Designing an antibody against a CSL4 homolog

The target, exosome complex component CSL4 homolog (exos-1) of Caenorhabditis elegans: MLAETLVAPGDKVLDAIGEYRMGKGLYEANRRIFASVAGFVNVYGFRDKSDNLVQVIEVRRSEDQLDNELLPFHGAIVTAKVMAVGLRFAKCDIISIGDKVYKKRFSALLPKKKLRPLEPELSEPFKNFVRPNDYILAKVCEDAEIKDKFVLSIAEDELGVVLCRGRFGEPMQKVDWNTVVSTRTGKTEPRKMAKVPQKCTLPTQSVA

The starting antibody Fv: VH: EVQLVQSGAEVKKPGESLKISCKASGYSFTSYWIGWVRQMPGKGLEWMGIIYPGDSDTNYAGKFKDQVTISADKSISTAYLQWSSLKASDTAMYYCARFYDSYYGYFDLWGQGTLVTVSS VL: DIQMTQSPSSLSASVGDRVTITCRASQSIDSYLNWYQQKPGKAPKLLIYAASSLQSGVPSRFSGSGSGTDFTFTISSLQPEDIATYYCQQSYSTPYTFGQGTKVEIK

A model of the two together, with the target as the first chain:
């Protein structure tokens, strides 16, 4: 996991903060983001007072202290790691809810039909959305058929990949809602990225 | 009767093209994946790739991607495995099999196999 | 890709013997493991899915167990018709790779 990536003080975590809110254990210098403490990189989501899903990136100094008593619940926004991609399901582990990391991981399934809103593309490959070792923001859903695993959705625009690695293990940089790029090779890969909703402030247009 | 019936044995030369078939009967062809499994002489089973005939969704093992083409014709309930240019190393037995993919996935119905021999 | 390693590669046993075959995955595959039987000259046949679930019509002398990375397939009392090669297969992550096979023969 990039969220499980061990960093030391002074290590670069990001080339730019982008759409993340900067959390604890980080500092900015020359528009780059560095670890201020030793620990593990983590990304989580929370709803602000305007009901916008905000992505927070942080460095945690130790394993989280969340008790096992709070199970993932319907509608919860969780951070999950994609463990494997099958034909109709990706297998995931739920690792946190909000800023609270679980001591144990909960198995979950991400159905292909939950990658985008209804009327899915018939032949679009699963790999265009998520890949093994990606970290996603997802919503916990109900499923009467699946009783021993949680079911996840990334269909909403705010949900999807938040951290991923390229073929050489390098962190990938978000280009847009459906594309990441390797800073090592310059090559792009498709993903369904979690979008950060724009605030009500409109950008100033550039003069043509 | 629920079955997969494959086309007959083939003897070919390197460089020739080939398309072998797997005809399904007795079940809804568009509701199950059909996979192809290679068995080289004296060797084990190799998962080559799979197609969902309902929407033509395909998935290939990396080793076979761009080496073969998997397709289906749902009007005649038939899946295909195709080479554009055979190599001697393509000599093997090829099985088609129906893949049940719900919560757990497995091959629950197999064709009889098609022996492909590629030699000068 | 997930590598599946079977042990032993072959074995020889007497009718009535208990036969055990192991299968090791290169990473955790939970319980997404199948066992197939291939008799000489025939297509494979599914025996066990989900590590331990016996397919309909399969004799109860066949069983499977395990989860994670280590799995076991057992024939409680070997019969003459059980001469075959046995394959494990993971269905956790595509490509759904097979083990290399275990050939079972009668002494």
């Amino acid at each position: 996991m990039l969220a499980e990536t061990l960093v030391a003080p002074g290590d670069k975590v990001l080339d730019a903060i982008g759409e993340y809110r900067m959390g604890k254990g980080l500092y900015e210098a020359n528009r780059r983001i560095f670890a201020s403490v030793a620990g593990f990189v983590n990304v989580y989501g929370f709803r602000d007072k305007s009901d916008n899903l905000v992505q927070v990136i942080e460095v945690r100094r130790s394993e989280d202290q969340l008790d096992n008593e709070l199970l993932p619940f319907h509608g919860a926004i969780v951070t999950a790691k994609v463990m494997a991609v099958g034909l109709r399901f990706a297998k995931c582990d739920i690792i946190s809810i909000g800023d609270k990391v679980y001591k144990k991981r909960f198995s979950a399934l991400l159905p292909k039909k939950k990658l985008r809103p209804l009327e899915p593309e018939l032949s679009e490959p699963f790999k265009n959305f998520v890949r093994p070792n990606d970290y996603i923001l997802a919503k916990v859903c109900e499923d009467a058929e699946i009783k021993d695993k949680f079911v996840l959705s990334i269909a909403e625009d705010e949900l999807g990949v938040v951290l991923c690695r390229g073929r050489f293990g390098e962190p990938m940089q978000k280009v847009d809602w459906n594309t990441v790029v390797s800073t090592r090779t310059g090559k792009t890969e498709p993903r369904k990225m979690a979008k950060v909703p724009q605030k009500c402030t409109l950008p100033t247009q550039s003069v043509a | 009767e629920v079955q997969l019936v494959q086309s007959g044995a083939e003897v070919k030369k390197p460089g020739e093209s080939l398309k072998i078939s797997c005809k399904a009967s007795g079940y809804s062809f568009t509701s199950y994946w059909i996979g192809w499994v290679r068995q080289m002489p004296g060797k084990g089973l190799e998962w080559m790739g799979i197609i969902y005939p309902g929407d033509s969704d395909t998935n290939y093992a990396g080793k076979f991607k761009d080496q073969v083409t998997i397709s289906a014709d749902k009007s005649i309930s038939t899946a295909y495995l195709q080479w554009s240019s055979l190599k001697a190393s393509d000599t093997a037995m090829y099985y088609c099999a129906r893949f049940y993919d719900s919560y757990y996935g497995y091959f629950d119905l197999w064709g009889q196999g098609t022996l492909v021999t590629v030699s000068s | 890709d997930i590598q599946m390693t079977q042990s032993p590669s072959s074995l020889s046993a007497s009718v009535g013997d208990r036969v055990t075959i192991t299968c090791r995955a290169s990473q955790s595959i939970d319980s997404y493991l199948n066992w197939y039987q291939q008799k000489p000259g025939k297509a494979p046949k599914l025996l066990i899915y989900a590590a331990s679930s016996l397919q309909s019509g399969v004799p109860s002398r066949f069983s499977g167990s395990g989860s994670g990375t280590d799995f076991t397939f057992t024939i409680s009392s070997l019969q003459p018709e059980d001469i075959a090669t046995y394959y494990c297969q993971q269905s956790y992550s595509t490509p759904y790779t097979f083990g290399q096979g275990t050939k079972v023969e009668i002494k």

The site centers on target Ala84 to Lys91, where a loop carrying Leu87 and Arg88 joins two strands. Heavy-chain Trp33, Ile50 and Phe99 and light-chain Tyr96 gather around Leu87. Numbering is sequential along each chain, and residues with no chain label belong to the target. All structures and binding outcomes here are computed, not measured.

We begin with heavy-chain Ser102, which grazes Phe89, heavy-chain Tyr103, which rests on Leu109 and Lys149, and light-chain Asp30, which has no lasting contact. Does heavy-chain S102L/Y103S with light-chain D30S improve complementarity at the interface?

Prediction: No, binding worsens greatly. The mutant cannot be placed reliably on the target, so no contacts explain the loss. The start remains our working design.

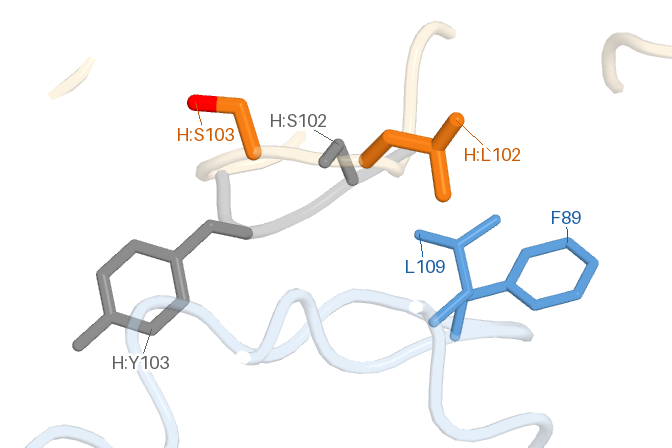
Heavy-chain S102L/Y103S near target Phe89 and Leu109, with the old binder overlaid on the new pose, old side chains gray, new ones orange and target residues blue. The close-ups each come from a single predicted structure, whose polar contacts are dashed; some don't hold up in repeat predictions, and the text doesn't count them.

Take the same three residues, with the same contacts. Is heavy-chain S102D/Y103E with light-chain D30S expected to be the better binder?

Prediction: No, comparable. None of the new side chains holds a contact, and light-chain Tyr96 leaves Gly86. Why these losses cost so little is unclear. We keep the start.

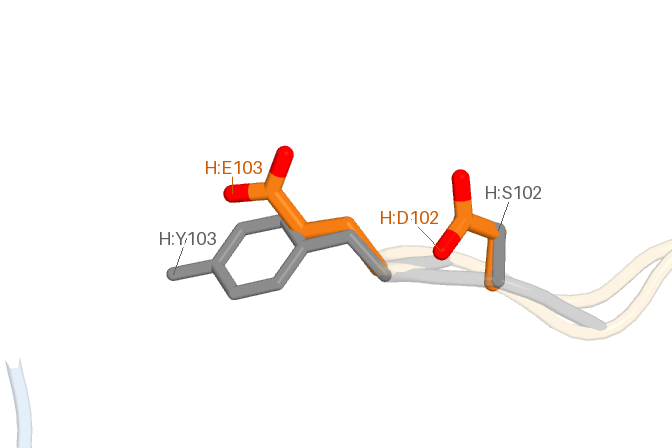
Heavy-chain S102D/Y103E, with no target residue near enough to draw.

Now pair those two heavy-chain positions with light-chain Ala50, which does not engage the target. Gain, loss or no change from heavy-chain S102T/Y103V with light-chain A50D?

Prediction: Loss. Heavy-chain Val103 meets Leu109 and Ile146, and hydrogen bonds to Asp148 and Lys91 appear elsewhere. But light-chain Thr94 loses a hydrogen bond to Val85, and light-chain Tyr96 leaves Gly86, which may outweigh those additions. The start stays.

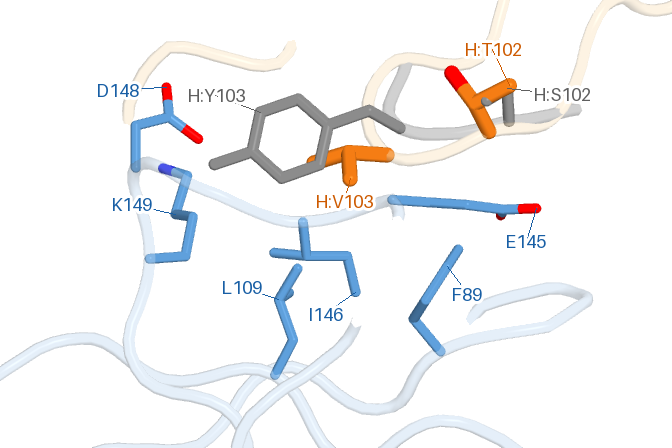
Heavy-chain S102T/Y103V among target Phe89, Leu109, Ile146 and Lys149.

Heavy-chain Trp33 lies against Leu87, heavy-chain Asp57 pairs with Lys112, and light-chain Tyr92 contacts Ala84 and Lys91. Change them along with heavy-chain Tyr103. Does heavy-chain W33S/D57W/Y103F with light-chain Y92D improve the fit?

Prediction: No, binding worsens greatly. No dependable pose emerges. Disturbing so many contacts at once may be too much, though no single mutation can be blamed. We discard all four.

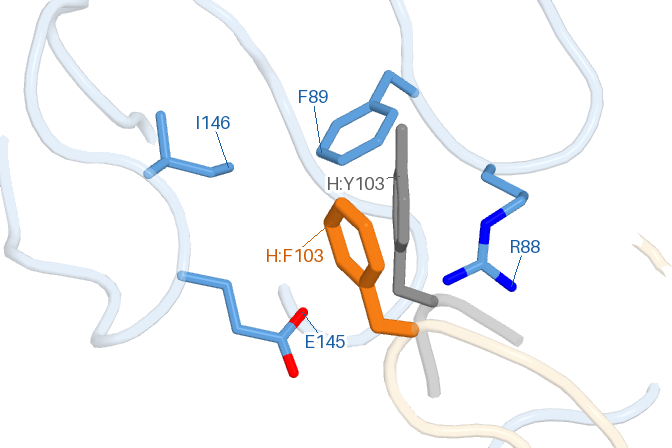
Heavy-chain Y103F with target Arg88, Phe89, Glu145 and Ile146.

Return to heavy-chain Asp57 on Lys112 and heavy-chain Ser102 beside Phe89, and add light-chain Ser91, which brushes Lys91. Is heavy-chain D57E/S102D with light-chain D30S/S91Y predicted to bind better?

Prediction: Yes, better. Heavy-chain Glu57 keeps the salt bridge. Heavy-chain Asp102 hydrogen-bonds to the backbone of Leu87, Arg88 and Phe89 and pairs with Lys91. A carboxylate suits a loop's backbone amides, but this aspartate made no lasting contact earlier, so its surroundings probably matter. This becomes the working design.

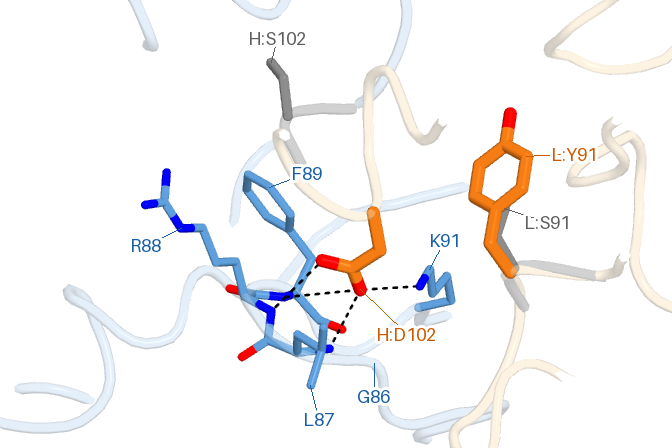
Heavy-chain S102D and light-chain S91Y beside target Gly86 to Phe89 and Lys91.

Heavy-chain Trp33 now touches Leu87 and Arg88, heavy-chain Glu57 holds Lys112, and heavy-chain Tyr103 hydrogen-bonds to Asp148. Light-chain Tyr92 and Thr94 together cover Met83 to Leu87 and Lys91. Gain, loss or no change from heavy-chain W33L/E57L/Y103H with light-chain Y92L/T94Y?

Prediction: Essentially no change. Heavy-chain Leu33 keeps the loop contacts, heavy-chain His103 keeps the Asp148 bond, and heavy-chain Asp55 takes over Lys112. Such substitutes may offset losses that include the Lys91 salt bridge. Nothing is carried forward.

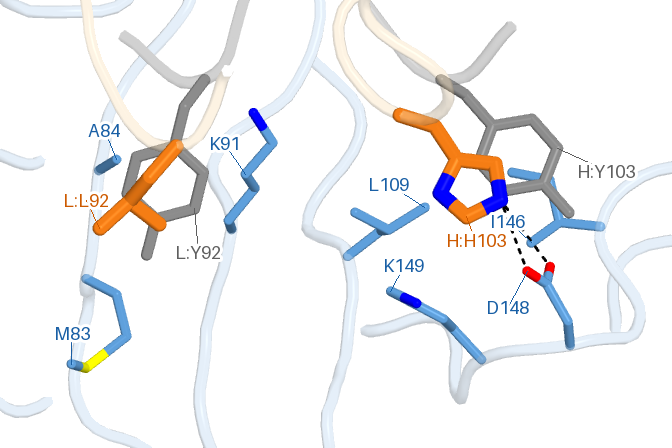
Heavy-chain Y103H and light-chain Y92L with target Ala84, Lys91, Leu109 and Asp148.

Heavy-chain Asp102 grips the loop, and heavy-chain Glu57 holds Lys112. Light-chain Tyr91 and Ser93 only skim the target, while heavy-chain Ser31 has no partner. Does heavy-chain S31Y/E57D/D102N with light-chain Y91E/S93D improve complementarity?

Prediction: Yes, binding improves. The pose shifts, and heavy-chain Asn102 makes only glancing contacts. Light-chain Glu91 forms a salt bridge with Lys91, heavy-chain Tyr103 settles against that lysine, and heavy-chain Asp55 and Asp57 pair with Arg88. Matching acids to these two basic residues plausibly repays the lost grip. All five mutations are kept.

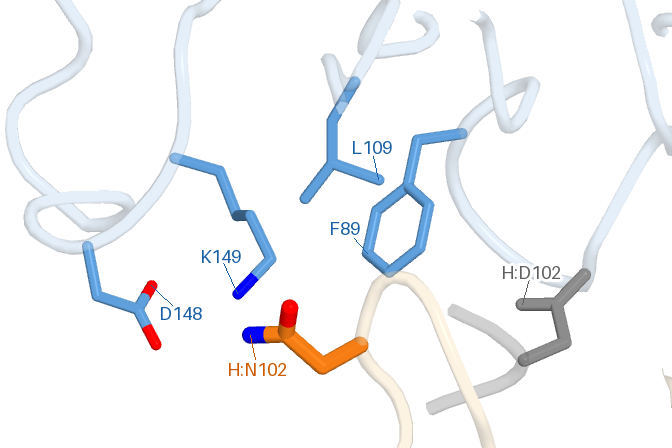
Heavy-chain D102N with target Phe89, Leu109, Asp148 and Lys149.

Heavy-chain Tyr104 and Gly105 just reach Lys91, and heavy-chain Leu109 makes no regular contact. Is the heavy-chain Y104F/G105S/L109Y mutant predicted to be the better binder?

Prediction: No, far worse. Its placement is too uncertain for us to read contacts. The mutations may reshape the antibody's CDR-H3 loop, and we leave them behind.

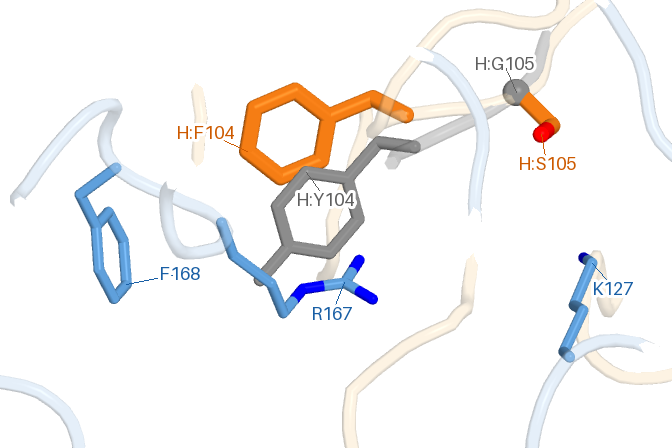
Heavy-chain Y104F/G105S with target Lys127, Arg167 and Phe168.

Heavy-chain Asp101 leans on Phe89. Heavy-chain Tyr103 lies against Lys91, Ser107 and Leu109, with hydrogen bonds to Lys91 and Asp93. Gain, loss or no change from heavy-chain D101A/Y103L?

Prediction: A large loss. No trustworthy pose is found. Neither new side chain can hydrogen-bond, which may matter here, but their effects cannot be separated. The working design stands.

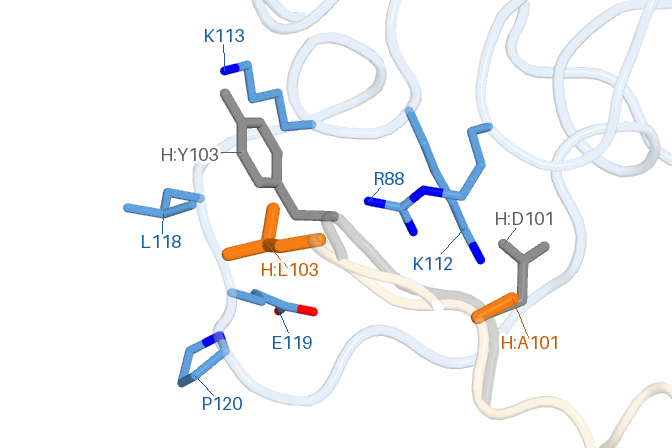
Heavy-chain D101A/Y103L with target Arg88, Lys112, Lys113 and Leu118.

Light-chain Thr94 now only brushes Leu87, as heavy-chain Gly105 does Lys91, and heavy-chain Tyr31 has no stable partner. Does heavy-chain Y31S/G105S with light-chain T94Y improve the interface?

Prediction: No, binding probably worsens. Heavy-chain Ser105 hydrogen-bonds to Lys91, and light-chain Tyr94 meets Leu87. However, heavy-chain Phe99 leaves Leu87 and heavy-chain Tyr103 loses its backbone bond to Lys91, so new contacts may be displacing useful ones. We pass on this mutant.

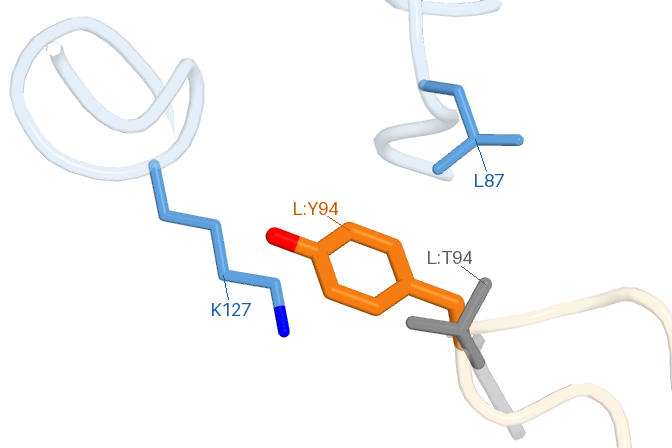
Light-chain T94Y with target Leu87 and Lys127.

Look again at heavy-chain Asp101 on Phe89, together with light-chain Ser56, which does not engage the target. Is heavy-chain D101E with light-chain S56E expected to bind better?

Prediction: Yes, better. Heavy-chain Glu101 hydrogen-bonds to the backbone of Leu87 and Arg88 and rests on Leu87 and Phe89. Its extra methylene likely brings the carboxylate within reach of the loop. Light-chain Glu56 finds no partner, though it could still contribute. Both are kept.

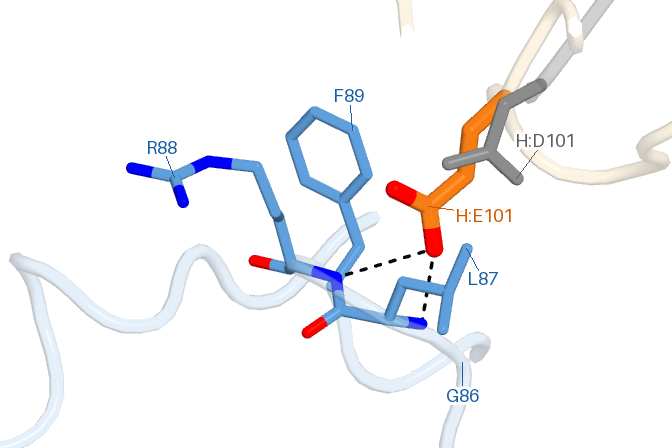
Heavy-chain D101E beside target Gly86, Leu87, Arg88 and Phe89.

Heavy-chain Gly105 still grazes Lys91, and heavy-chain Leu109 remains unengaged. Gain, loss or no change from heavy-chain G105S/L109Y?

Prediction: Probably a loss. Heavy-chain Ser105 merely grazes Lys91 too, and heavy-chain Tyr109 adds no contact, so the interface offers no explanation. The pair is dropped.

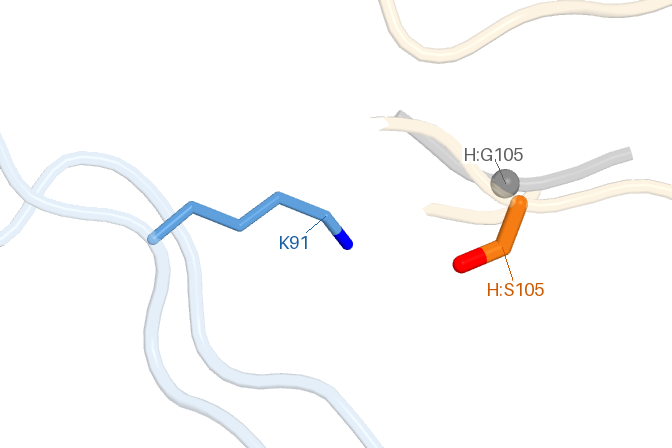
Heavy-chain G105S beside target Lys91.

Light-chain Ser28, Gln55 and Asp93 all lack persistent contacts. Does light-chain S28D/Q55E/D93E improve complementarity with the target?

Prediction: Yes, binding improves slightly. The new residues make no lasting contacts either. Added negative charge may attract this site's basic residues from a distance, but that is only an inference. All three join the working design.

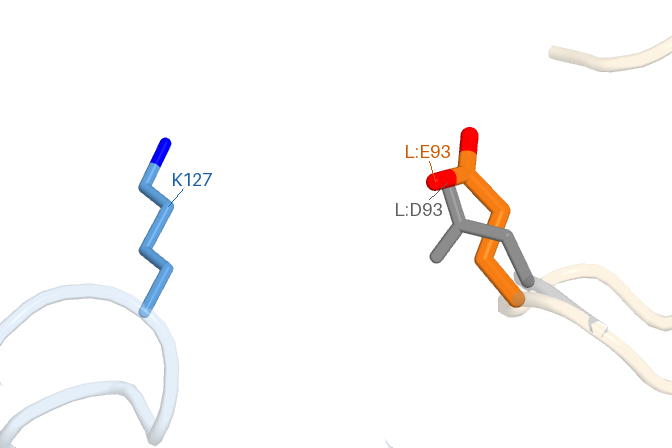
Light-chain D93E with target Lys127.

Heavy-chain Asn102 now hydrogen-bonds to Asp148 and, through its backbone, to Lys91, which heavy-chain Gly105 lightly touches. Is heavy-chain N102Y/G105E predicted to make the better binder?

Prediction: No, far worse. There is no reliable pose to inspect. Two larger side chains may crowd the space around Lys91, and we keep neither.

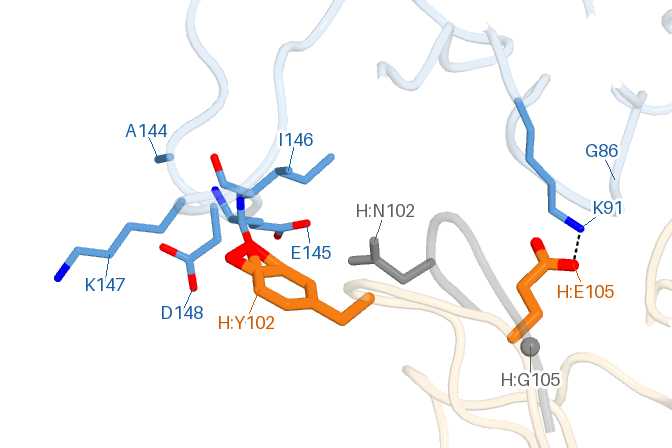
Heavy-chain N102Y/G105E with target Gly86, Lys91 and Ala144 to Asp148.

Heavy-chain Tyr31 makes only a glancing contact with Glu145. Gain, loss or no change from heavy-chain Y31S alone?

Prediction: No appreciable change. That contact disappears, and heavy-chain Asp57 picks up Leu122. The ring seems to contribute little, and the working design stays as it is.

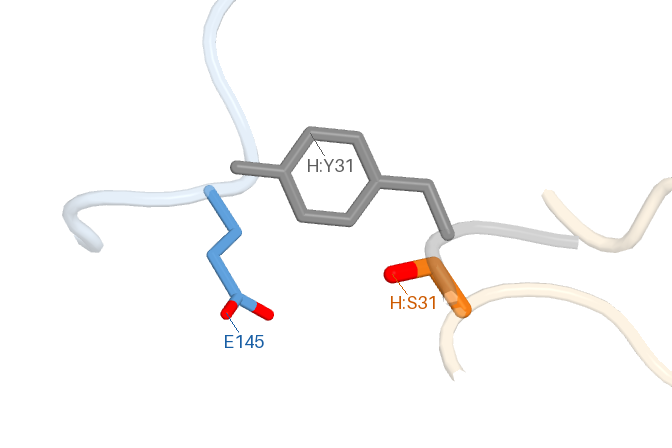
Heavy-chain Y31S with target Glu145.

Take that tyrosine near Glu145 together with heavy-chain Gly105 at the edge of Lys91. Does heavy-chain Y31S/G105S improve complementarity?

Prediction: Yes, binding improves slightly. Heavy-chain Ser105 hydrogen-bonds to Lys91 and heavy-chain Asn59 returns to Leu87, although heavy-chain Asp57 loses its Arg88 salt bridge. Since Y31S alone is neutral, the serine at heavy-chain 105 likely supplies the gain. Earlier mutants carrying it fared poorly, so its value appears to depend on the other residues present. We keep both mutations.

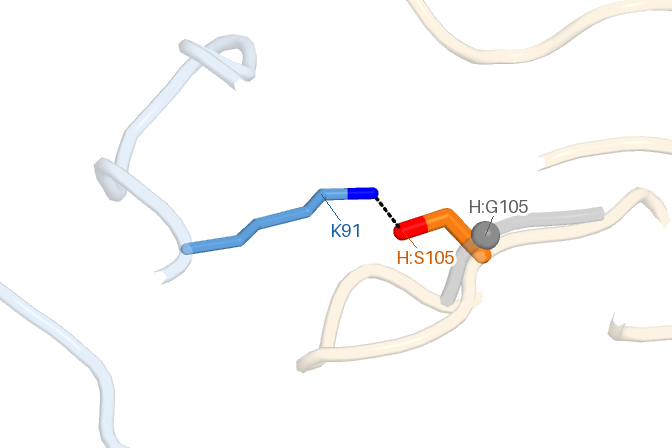
Heavy-chain G105S with target Lys91.

This is the best design overall, with a confidently modelled interface and far better predicted binding than the start. It carries heavy-chain D101E/S102N/G105S and light-chain S28D/D30S/Q55E/S56E/S91E/S93E.

Its sequence: VH: EVQLVQSGAEVKKPGESLKISCKASGYSFTSYWIGWVRQMPGKGLEWMGIIYPGDSDTNYAGKFKDQVTISADKSISTAYLQWSSLKASDTAMYYCARFYENYYSYFDLWGQGTLVTVSS VL: DIQMTQSPSSLSASVGDRVTITCRASQDISSYLNWYQQKPGKAPKLLIYAASSLEEGVPSRFSGSGSGTDFTFTISSLQPEDIATYYCQQEYETPYTFGQGTKVEIK

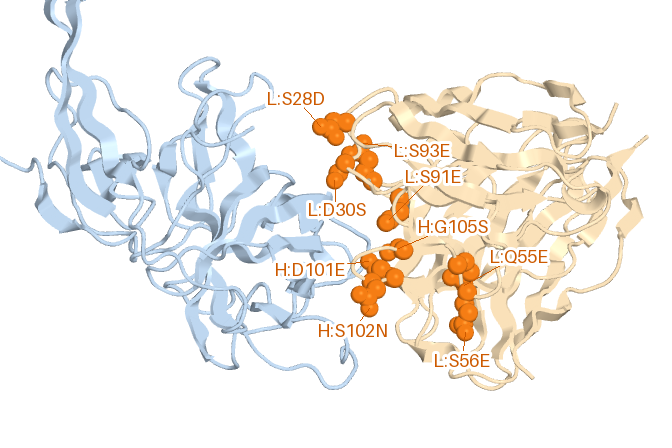
The final complex, with the target pale blue, the binder pale orange and side chains that differ from the start as orange spheres.

So what does this target want? The predictions favor a largely hydrophobic enclosure for Leu87, built from heavy-chain Trp33, Ile50 and Phe99 and light-chain Tyr96. Heavy-chain Tyr52 covers Arg88, and light-chain Tyr32 and Tyr92 cover Ala84. They also favor a carboxylate that reaches the loop backbone, here heavy-chain Glu101.

Around Lys91, they favor an acid at light-chain 91, a small residue such as serine at heavy-chain 105, and a tyrosine at heavy-chain 103 that also bonds to Asp93. A compact polar residue at heavy-chain 102 can reach Asp148, and peripheral light-chain acids may help a little.

The predictions caution against bulky residues at heavy-chain 102 and 105, purely nonpolar ones at heavy-chain 103, and tyrosine at heavy-chain 109, although each was tried only alongside other mutations.